Nanobody variants against an HPt domain-containing protein

The target was an HPt domain-containing protein from Alphaproteobacteria: MASGWQFHQDATPTPGEVEAMVAVLEGRHGAWAADVAEFFSTLHSLKGDAGRSWAWAGVAELVRRNAEARLGEQAP

The starting nanobody, numbered sequentially along its chain, was: EVQLVESGGGLVQPGRSLTLSCAASGFTFSGNPAGWYRQAPGKQRELVAAIYDGNVFYADSVKGRFTISRDNAKNSIYLQMNSLRPEDTALYYCAAEDDDPPAFYWGQGTQVTVSS

Predicted complex (target, then binder):
Amino acid sequence: MASGWQFHQDATPTPGEVEAMVAVLEGRHGAWAADVAEFFSTLHSLKGDAGRSWAWAGVAELVRRNAEARLGEQAP
Amino acid sequence: EVQLVESGGGLVQPGRSLTLSCAASGFTFSGNPAGWYRQAPGKQRELVAAIYDGNVFYADSVKGRFTISRDNAKNSIYLQMNSLRPEDTALYYCAAEDDDPPAFYWGQGTQVTVSS
Repeated sequence: MASGWQFHQDATPTPGEVEAMVAVLEGRHGAWAADVAEFFSTLHSLKGDAGRSWAWAGVAELVRRNAEARLGEQAP
Repeated sequence: EVQLVESGGGLVQPGRSLTLSCAASGFTFSGNPAGWYRQAPGKQRELVAAIYDGNVFYADSVKGRFTISRDNAKNSIYLQMNSLRPEDTALYYCAAEDDDPPAFYWGQGTQVTVSS
């Protein structure tokens, strides 16, 4: 079973697919969401699946960007 | 219900070895990705080692010193840690992935402290 979305062999995932996975990881894993995405990216890289590895790295980056935006809002 | 239970942590002197174990219930390691994370005080969590389908990953900081392995009969994974250094001091977590949909499990962690 795929990680909740389908990958193309040559593909960047659509923005909607990335956002859906970000929401799933943030909802299920909270502070670990980016760590989980990086784990999946590493596993796909080890398997030689550069497309899925890159897709998961993109998910991790967006999770981190969301968290960074929240920190900017929390400035005292 | 999935549970991952780490054991084998403790206080050891630099240069010594330690083996961490992680036993799973409600989940089978065979055929599924698994790994070890650590979080040192004041640092972000880092993936230390991972195993999936015959492939292994190690962080550069531990390569050549740490070895991940899996024992399917005991439904367990291990982290053999050799030549331990003070900078290896951290809370070590066992982690595993279920493929459908993204389900990721981690244990409570076991503390490893390397100090003279």

Every structure and outcome here reflects a computed picture of the interface, and none was measured in a laboratory.

The first variant was A34V/F57I. In the binder, Ala34 of CDR1 grazed target Phe39, and Phe57 of CDR2 lay against target Thr42 and Leu46. For this variant, the predicted affinity declined relative to the parent, meaning the best design so far. The complex could not be modelled reliably, and the effects of the two mutations could not be separated.

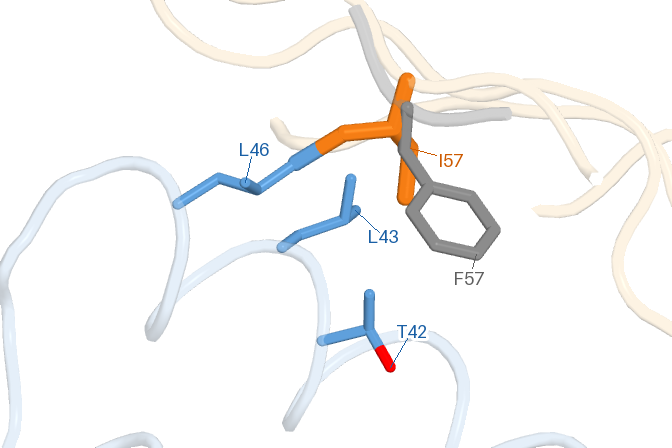
F57I is shown with the old side chain in gray, the new one in orange, and target Thr42, Leu43 and Leu46 in blue. Dashes in these pictures mark polar contacts in a single prediction; a bond that most other predictions lack is treated as absent in the text.

F104L changed a CDR3 ring that sat among target Trp32, Val36, Phe39 and Phe40, a hydrophobic helical surface. In this variant, the modelled association was weaker than in the parent. Leu104 could not be placed with confidence. Leucine is also nonpolar, so the size or flat shape of the ring probably mattered among these largely aromatic neighbours.

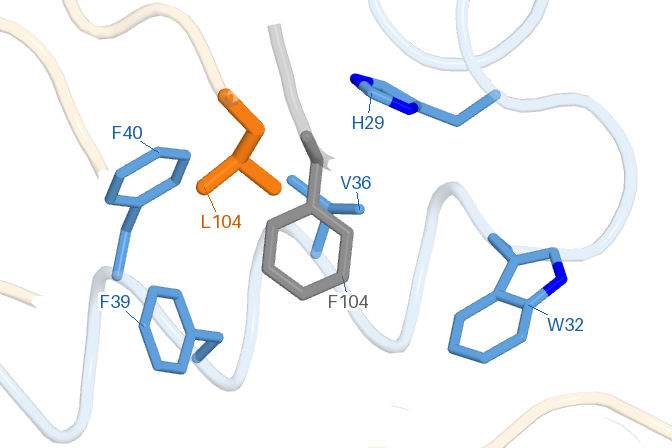
F104L is shown with target His29, Trp32, Val36, Phe39 and Phe40.

D99L/F104Y added a hydroxyl to the same ring and replaced binder Asp99, a CDR3 residue with no consistent partner on the target. With both applied, contact with the target was expected to weaken. No dependable binding geometry emerged, and either mutation could have contributed.

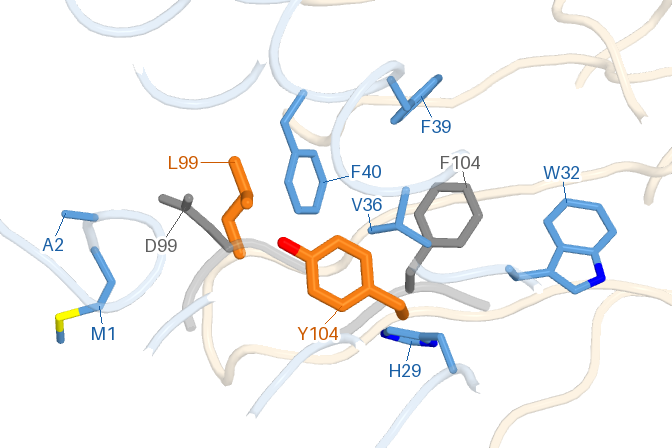
D99L/F104Y is overlaid on the parent's pose, with target residues including Trp32, Val36, Phe39 and Phe40.

Y52R/F104Y paired that tyrosine with a change in CDR2, where binder Tyr52 rested against target Lys47. Once these mutations were made, the predicted interaction was undermined. The new contacts were uncertain. An arginine beside a lysine could bring charge repulsion, but Y52R was not tested separately.

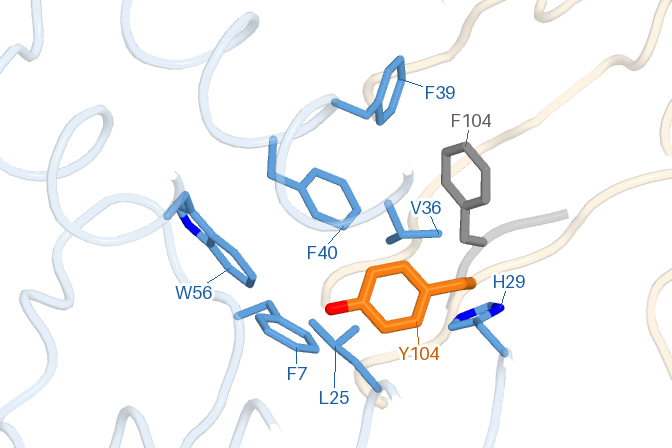
F104Y is shown with target residues including Leu25, His29, Val36, Phe39 and Phe40.

F57L exchanged the binder ring lying over target Thr42 and Leu46 for a smaller, branched side chain. For this variant, the computed affinity fell. The model gave no trustworthy placement, but the result agreed with that of the isoleucine-containing pair and suggested that a broad ring covered this patch better than an aliphatic group.

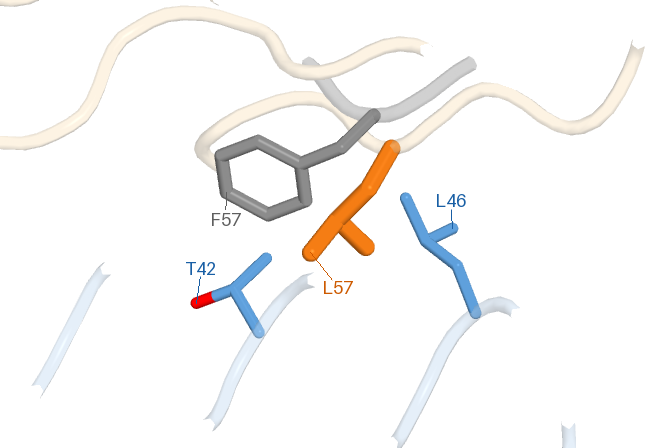
F57L is shown with target Thr42 and Leu46.

F104Y was next made alone, at the binder position touching target Trp32, Val36, Phe39 and Phe40. In this variant, binding was predicted to be weaker than in the parent. Its geometry was unresolved, though a hydroxyl may be costly to bury in such nonpolar surroundings. This mutation could have accounted for the losses in both earlier pairs containing it, which left the effects of D99L and Y52R unknown.

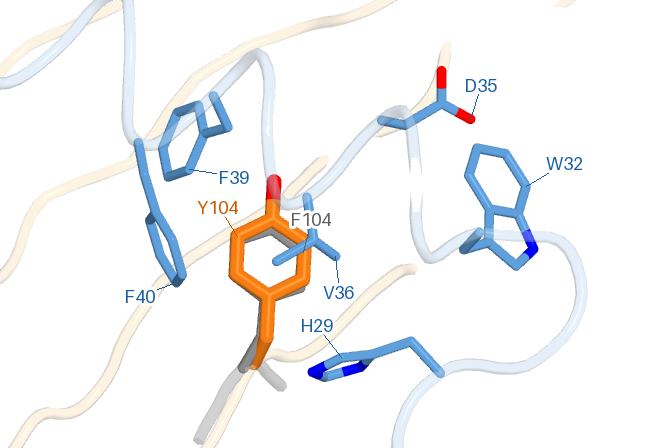
F104Y is shown with target His29, Trp32, Asp35, Val36, Phe39 and Phe40.

F104D put a short, acidic side chain in place of the ring at that same hydrophobic cluster. With it applied, the hold on the target was expected to loosen. No reliable complex was obtained. Aspartate would remove ring surface and bring a charge near target Asp35. Together with the leucine and tyrosine results, this pointed to a preference for an unsubstituted aromatic ring.

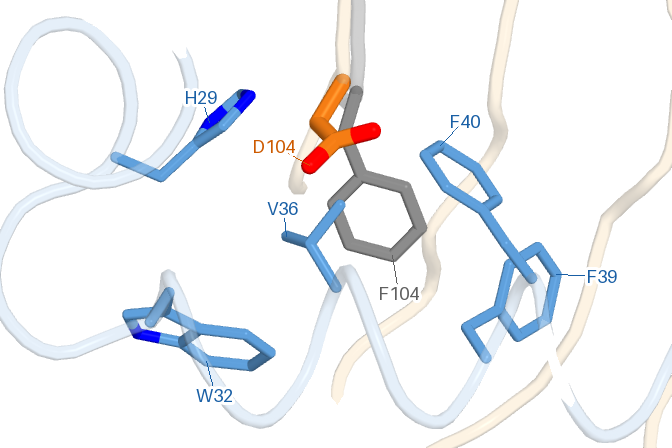
F104D is overlaid on the parent's pose, with target His29, Trp32, Val36, Phe39 and Phe40.

E97L replaced a CDR3 glutamate that leaned on target Phe40. Once it was made, the modelled interaction stayed about as in the parent, and the mutation was not kept. Leu97 reached target Gln9 and Phe39 as well as Phe40. The wider contact brought no clear benefit, perhaps because the cost of fitting leucine offset the advantage of removing a charge.

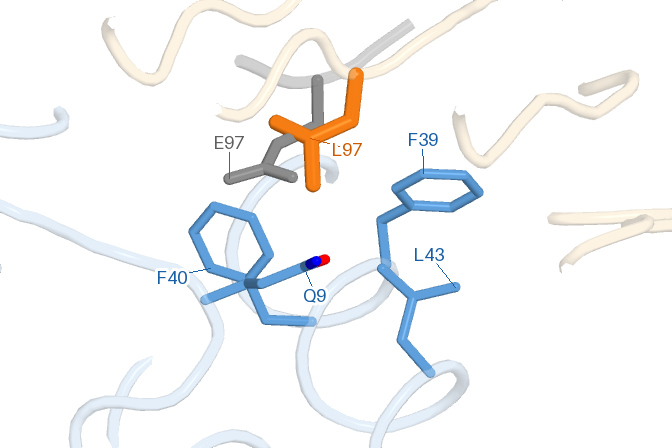
E97L is shown with target Gln9, Phe39, Phe40 and Leu43.

P33Q/A103V altered binder Pro33 in CDR1, which met target Phe39 and Leu43, and binder Ala103 in CDR3, which brushed target Arg28. For this variant, the predicted affinity dropped. Neither new side chain could be located reliably. A flexible, polar glutamine might suit the nonpolar patch less well than proline, although the valine could also have been responsible.

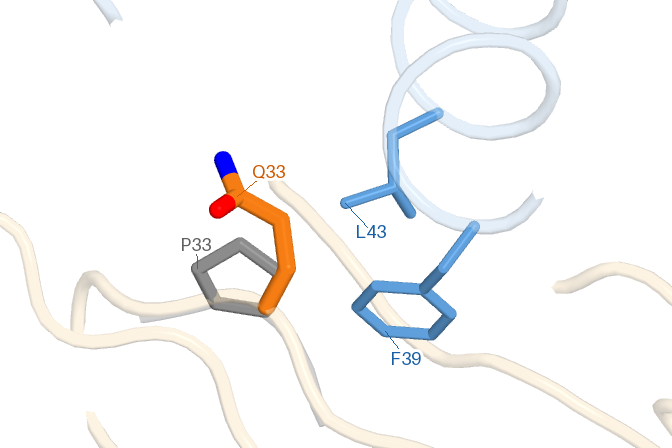
P33Q is overlaid on the parent's pose, with target Phe39 and Leu43.

D99W/P101Y introduced aromatic side chains at two CDR3 positions that had no persistent contact with the target. In this variant, the computed binding was weaker than in the parent. The structure was too uncertain to explain why. Added bulk or a change in loop shape was possible, with neither mutation singled out.

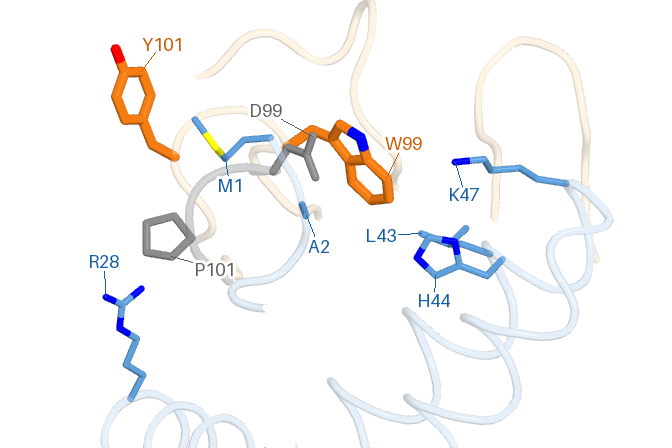
D99W/P101Y is overlaid on the parent's pose, with target residues including Arg28, Leu43, His44 and Lys47.

V56A/P101V shortened binder Val56, a CDR2 residue at the edge of target Leu46, and again replaced the unengaged binder Pro101. With these applied, contact with the target was expected to persist about unchanged, and the parent was retained. Ala56 still skimmed Leu46, while Val101 only just reached target Met1 and Arg28. Such marginal contacts probably contributed little.

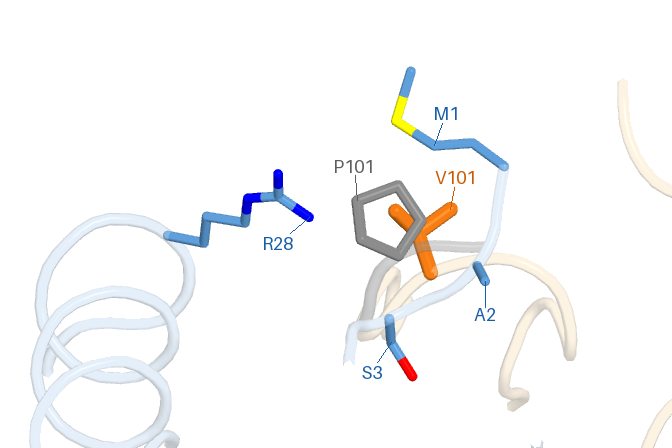
P101V is shown with target Met1, Ala2, Ser3 and Arg28.

V56D/A103E placed acids at two binder positions that lightly touched target Leu46 and Arg28, respectively. Once both were made, the predicted interaction was largely preserved, and neither was carried forward. Both contacts remained slight. Glutamate can pair with arginine, but no salt bridge appeared between binder Glu103 and target Arg28, possibly because the charges stayed exposed to water.

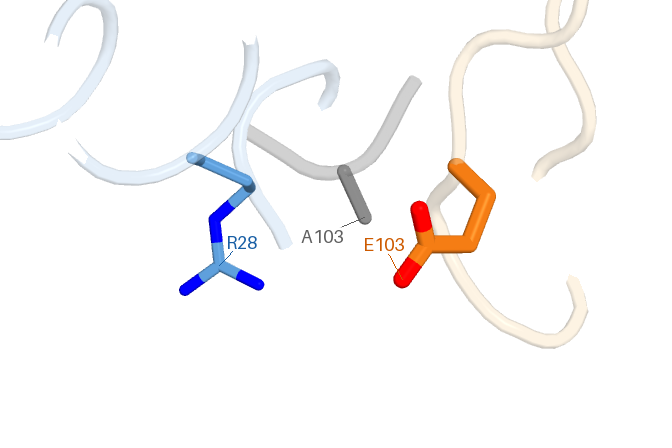
A103E is shown with target Arg28.

G35A/P101N added a methyl group to binder Gly35, a CDR1 residue just within reach of target Phe39, and put an amide side chain at binder position 101, which lacked a regular partner. For this variant, the predicted affinity held roughly steady, so the parent stayed. The binding geometry was uncertain, however, which made this only tentative evidence that alanine fitted beside Phe39.

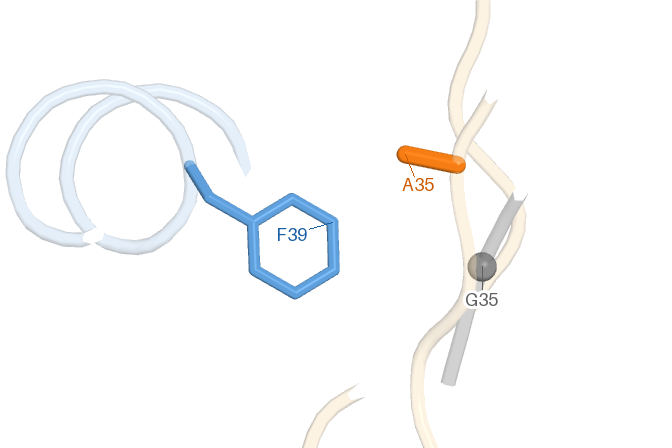
G35A is shown with target Phe39.

Y52F removed the hydroxyl from the binder ring next to target Lys47. In this variant, the modelled binding was about as strong as in the parent, and the mutation was not adopted. Phe52 kept the Lys47 contact and also met target Leu43. The hydroxyl therefore seemed dispensable, with the ring supplying the contact.

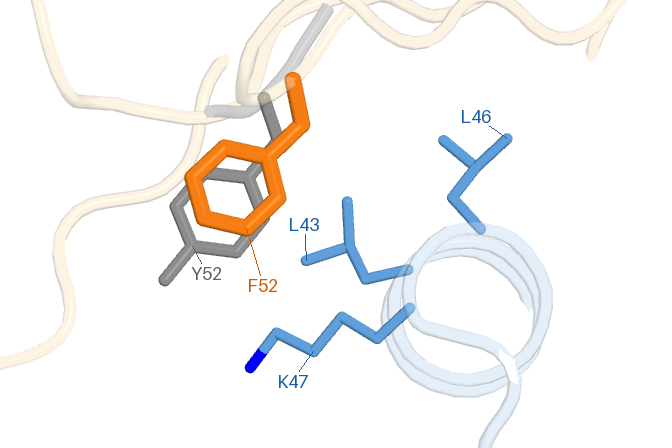
Y52F is shown with target Leu43, Leu46 and Lys47.

V56G removed the binder side chain that had made glancing contact with target Leu46. With it applied, binding was expected to remain much the same, and the parent again stood. Gly56 kept a faint contact with Leu46. Since variants with alanine, aspartate and glycine here all fared alike, this side chain probably did little at the interface.

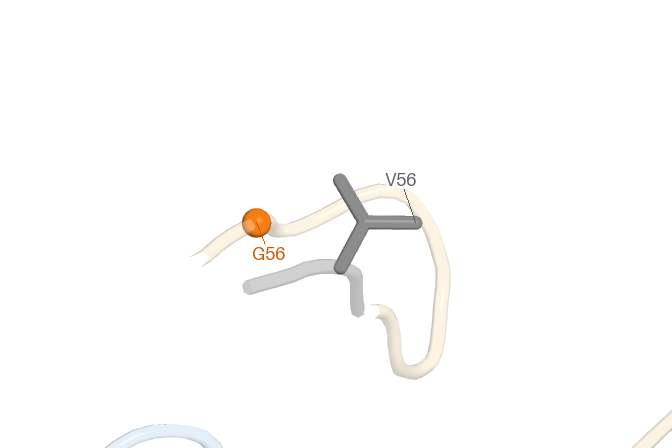
V56G is shown with no target residue close enough to be drawn.

E97T replaced the binder glutamate beside target Phe40 with a short, neutral, branched residue. Once it was made, the predicted interaction was greatly strengthened, and this variant became the parent. Thr97 contacted both target Phe39 and Phe40. Further along CDR3, binder Pro101 now settled against target Phe40 and Trp56, and the backbone of binder Pro102 gained a hydrogen bond to target His29.

Leucine had also removed the charge and reached both phenylalanines, so those features alone were unlikely to explain the gain. Threonine's compact shape may have let the loop sit closer to the target, bringing other residues into contact.

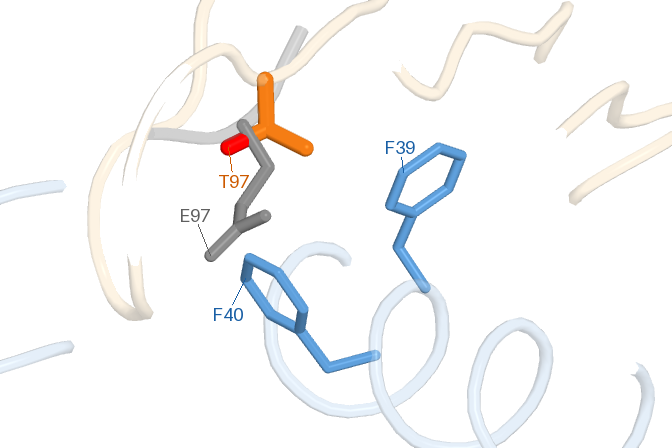
E97T is shown with target Phe39 and Phe40.

G35V/D100V was made on the E97T parent, in which binder Gly35 lay at the fringe of target Phe39 and binder Asp100 of CDR3 contacted target Phe7. For this variant, the predicted affinity declined sharply, and both mutations were dropped. Val35 pressed against Phe39, but Val100 had no lasting target contact. Binder Leu47 also lost its contact with Phe39, and binder Asn55 lost target Leu46. Valine may have crowded a space that could hold glycine and perhaps alanine, although the loss at position 100 could equally have mattered.

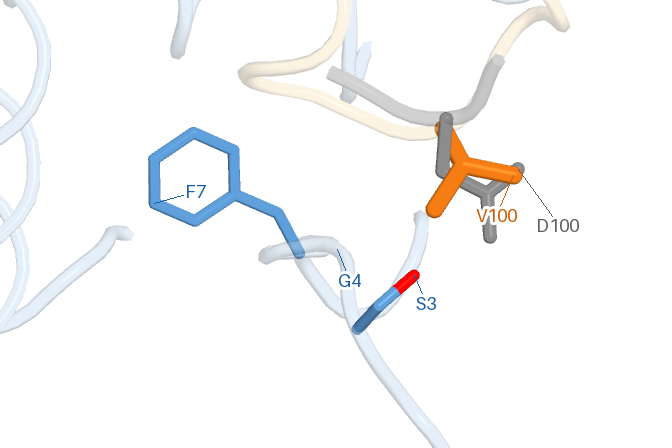
D100V is shown with target Ser3, Gly4 and Phe7.

N55K/P101W was also made on the E97T parent. Binder Asn55 in CDR2 touched target Leu46, and binder Pro101 lay against target Phe40 and Trp56. In this variant, the predicted binding was stronger than in the parent, and both mutations were kept. Lys55 maintained the Leu46 contact, while Trp101 retained Phe40 and Trp56 and extended to target Met21.

The large indole plausibly covered more of this hydrophobic patch, but no variant separated its effect from that of the lysine. The earlier mutations at position 101, including the aromatic tyrosine, had come in pairs that gave no gain. They had been made with Glu97 still present and this position disengaged, so the value of a large ring may have depended on how the loop sat.

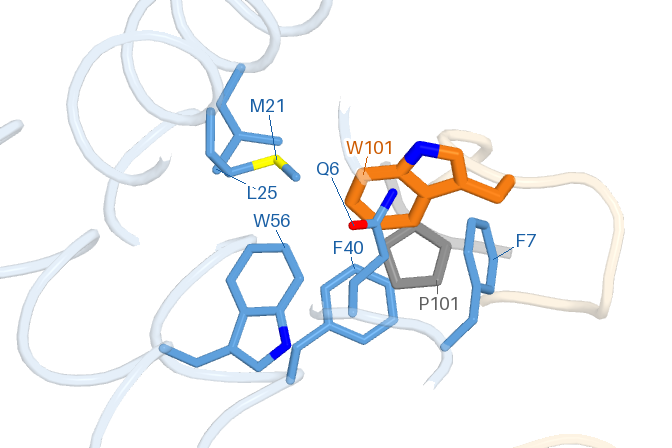
P101W is shown with target Gln6, Phe7, Met21, Leu25, Phe40 and Trp56.

The best design overall was N55K/E97T/P101W, which was predicted to bind far better than the start, with moderate confidence in its modelled interface. Its sequence was: EVQLVESGGGLVQPGRSLTLSCAASGFTFSGNPAGWYRQAPGKQRELVAAIYDGKVFYADSVKGRFTISRDNAKNSIYLQMNSLRPEDTALYYCAATDDDWPAFYWGQGTQVTVSS

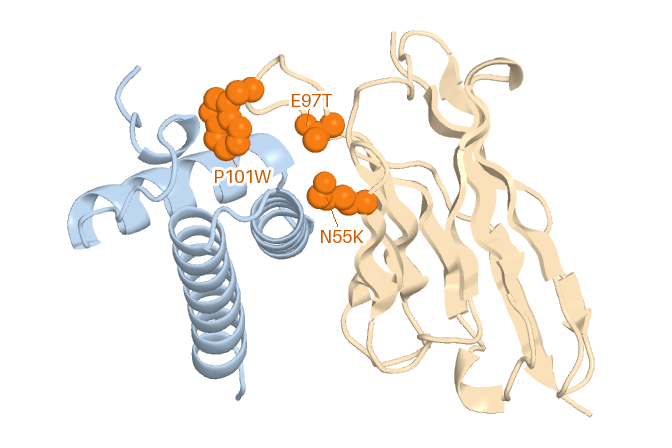
The final complex is shown with the target in pale blue, the binder in pale orange and the N55K/E97T/P101W side chains as orange spheres.

The predictions favored a binder that covered the target's hydrophobic helical surface from Trp32 to Leu46. In CDR3, this meant phenylalanine at 104 against target Trp32, Val36 and Phe39, and a compact threonine at 97 against Phe39 and Phe40. With that threonine present, they favored tryptophan at 101 over target Met21, Phe40 and Trp56, together with lysine at 55 beside Leu46. Binder Pro102 rested on target Arg28 and hydrogen bonded through its backbone to His29. In the other loops, the preferred design kept Pro33 against target Phe39 and Leu43, Phe57 over Thr42 and Leu46, and an aromatic ring at 52 beside Leu43 and Lys47.

The binder's framework also carried much of the modelled interface, although its side-chain preferences were never tested. Its Tyr37, Arg45, Tyr93 and Trp106 surrounded target Trp32, and its Leu47 met target Phe39 and Thr42. Binder Arg45 formed a salt bridge with target Asp35 and a hydrogen bond to the backbone of Ala31, while binder Tyr37 hydrogen bonded to the backbone of Asp35.

The predictions gave little reason to vary binder position 56 or to add an acid at 103. They argued against leucine, tyrosine or aspartate at 104 and against an aliphatic residue at 57. On the less certain evidence of paired mutations, they also favored keeping proline at 33, keeping position 35 small, and leaving the aspartates at 99 and 100 in place.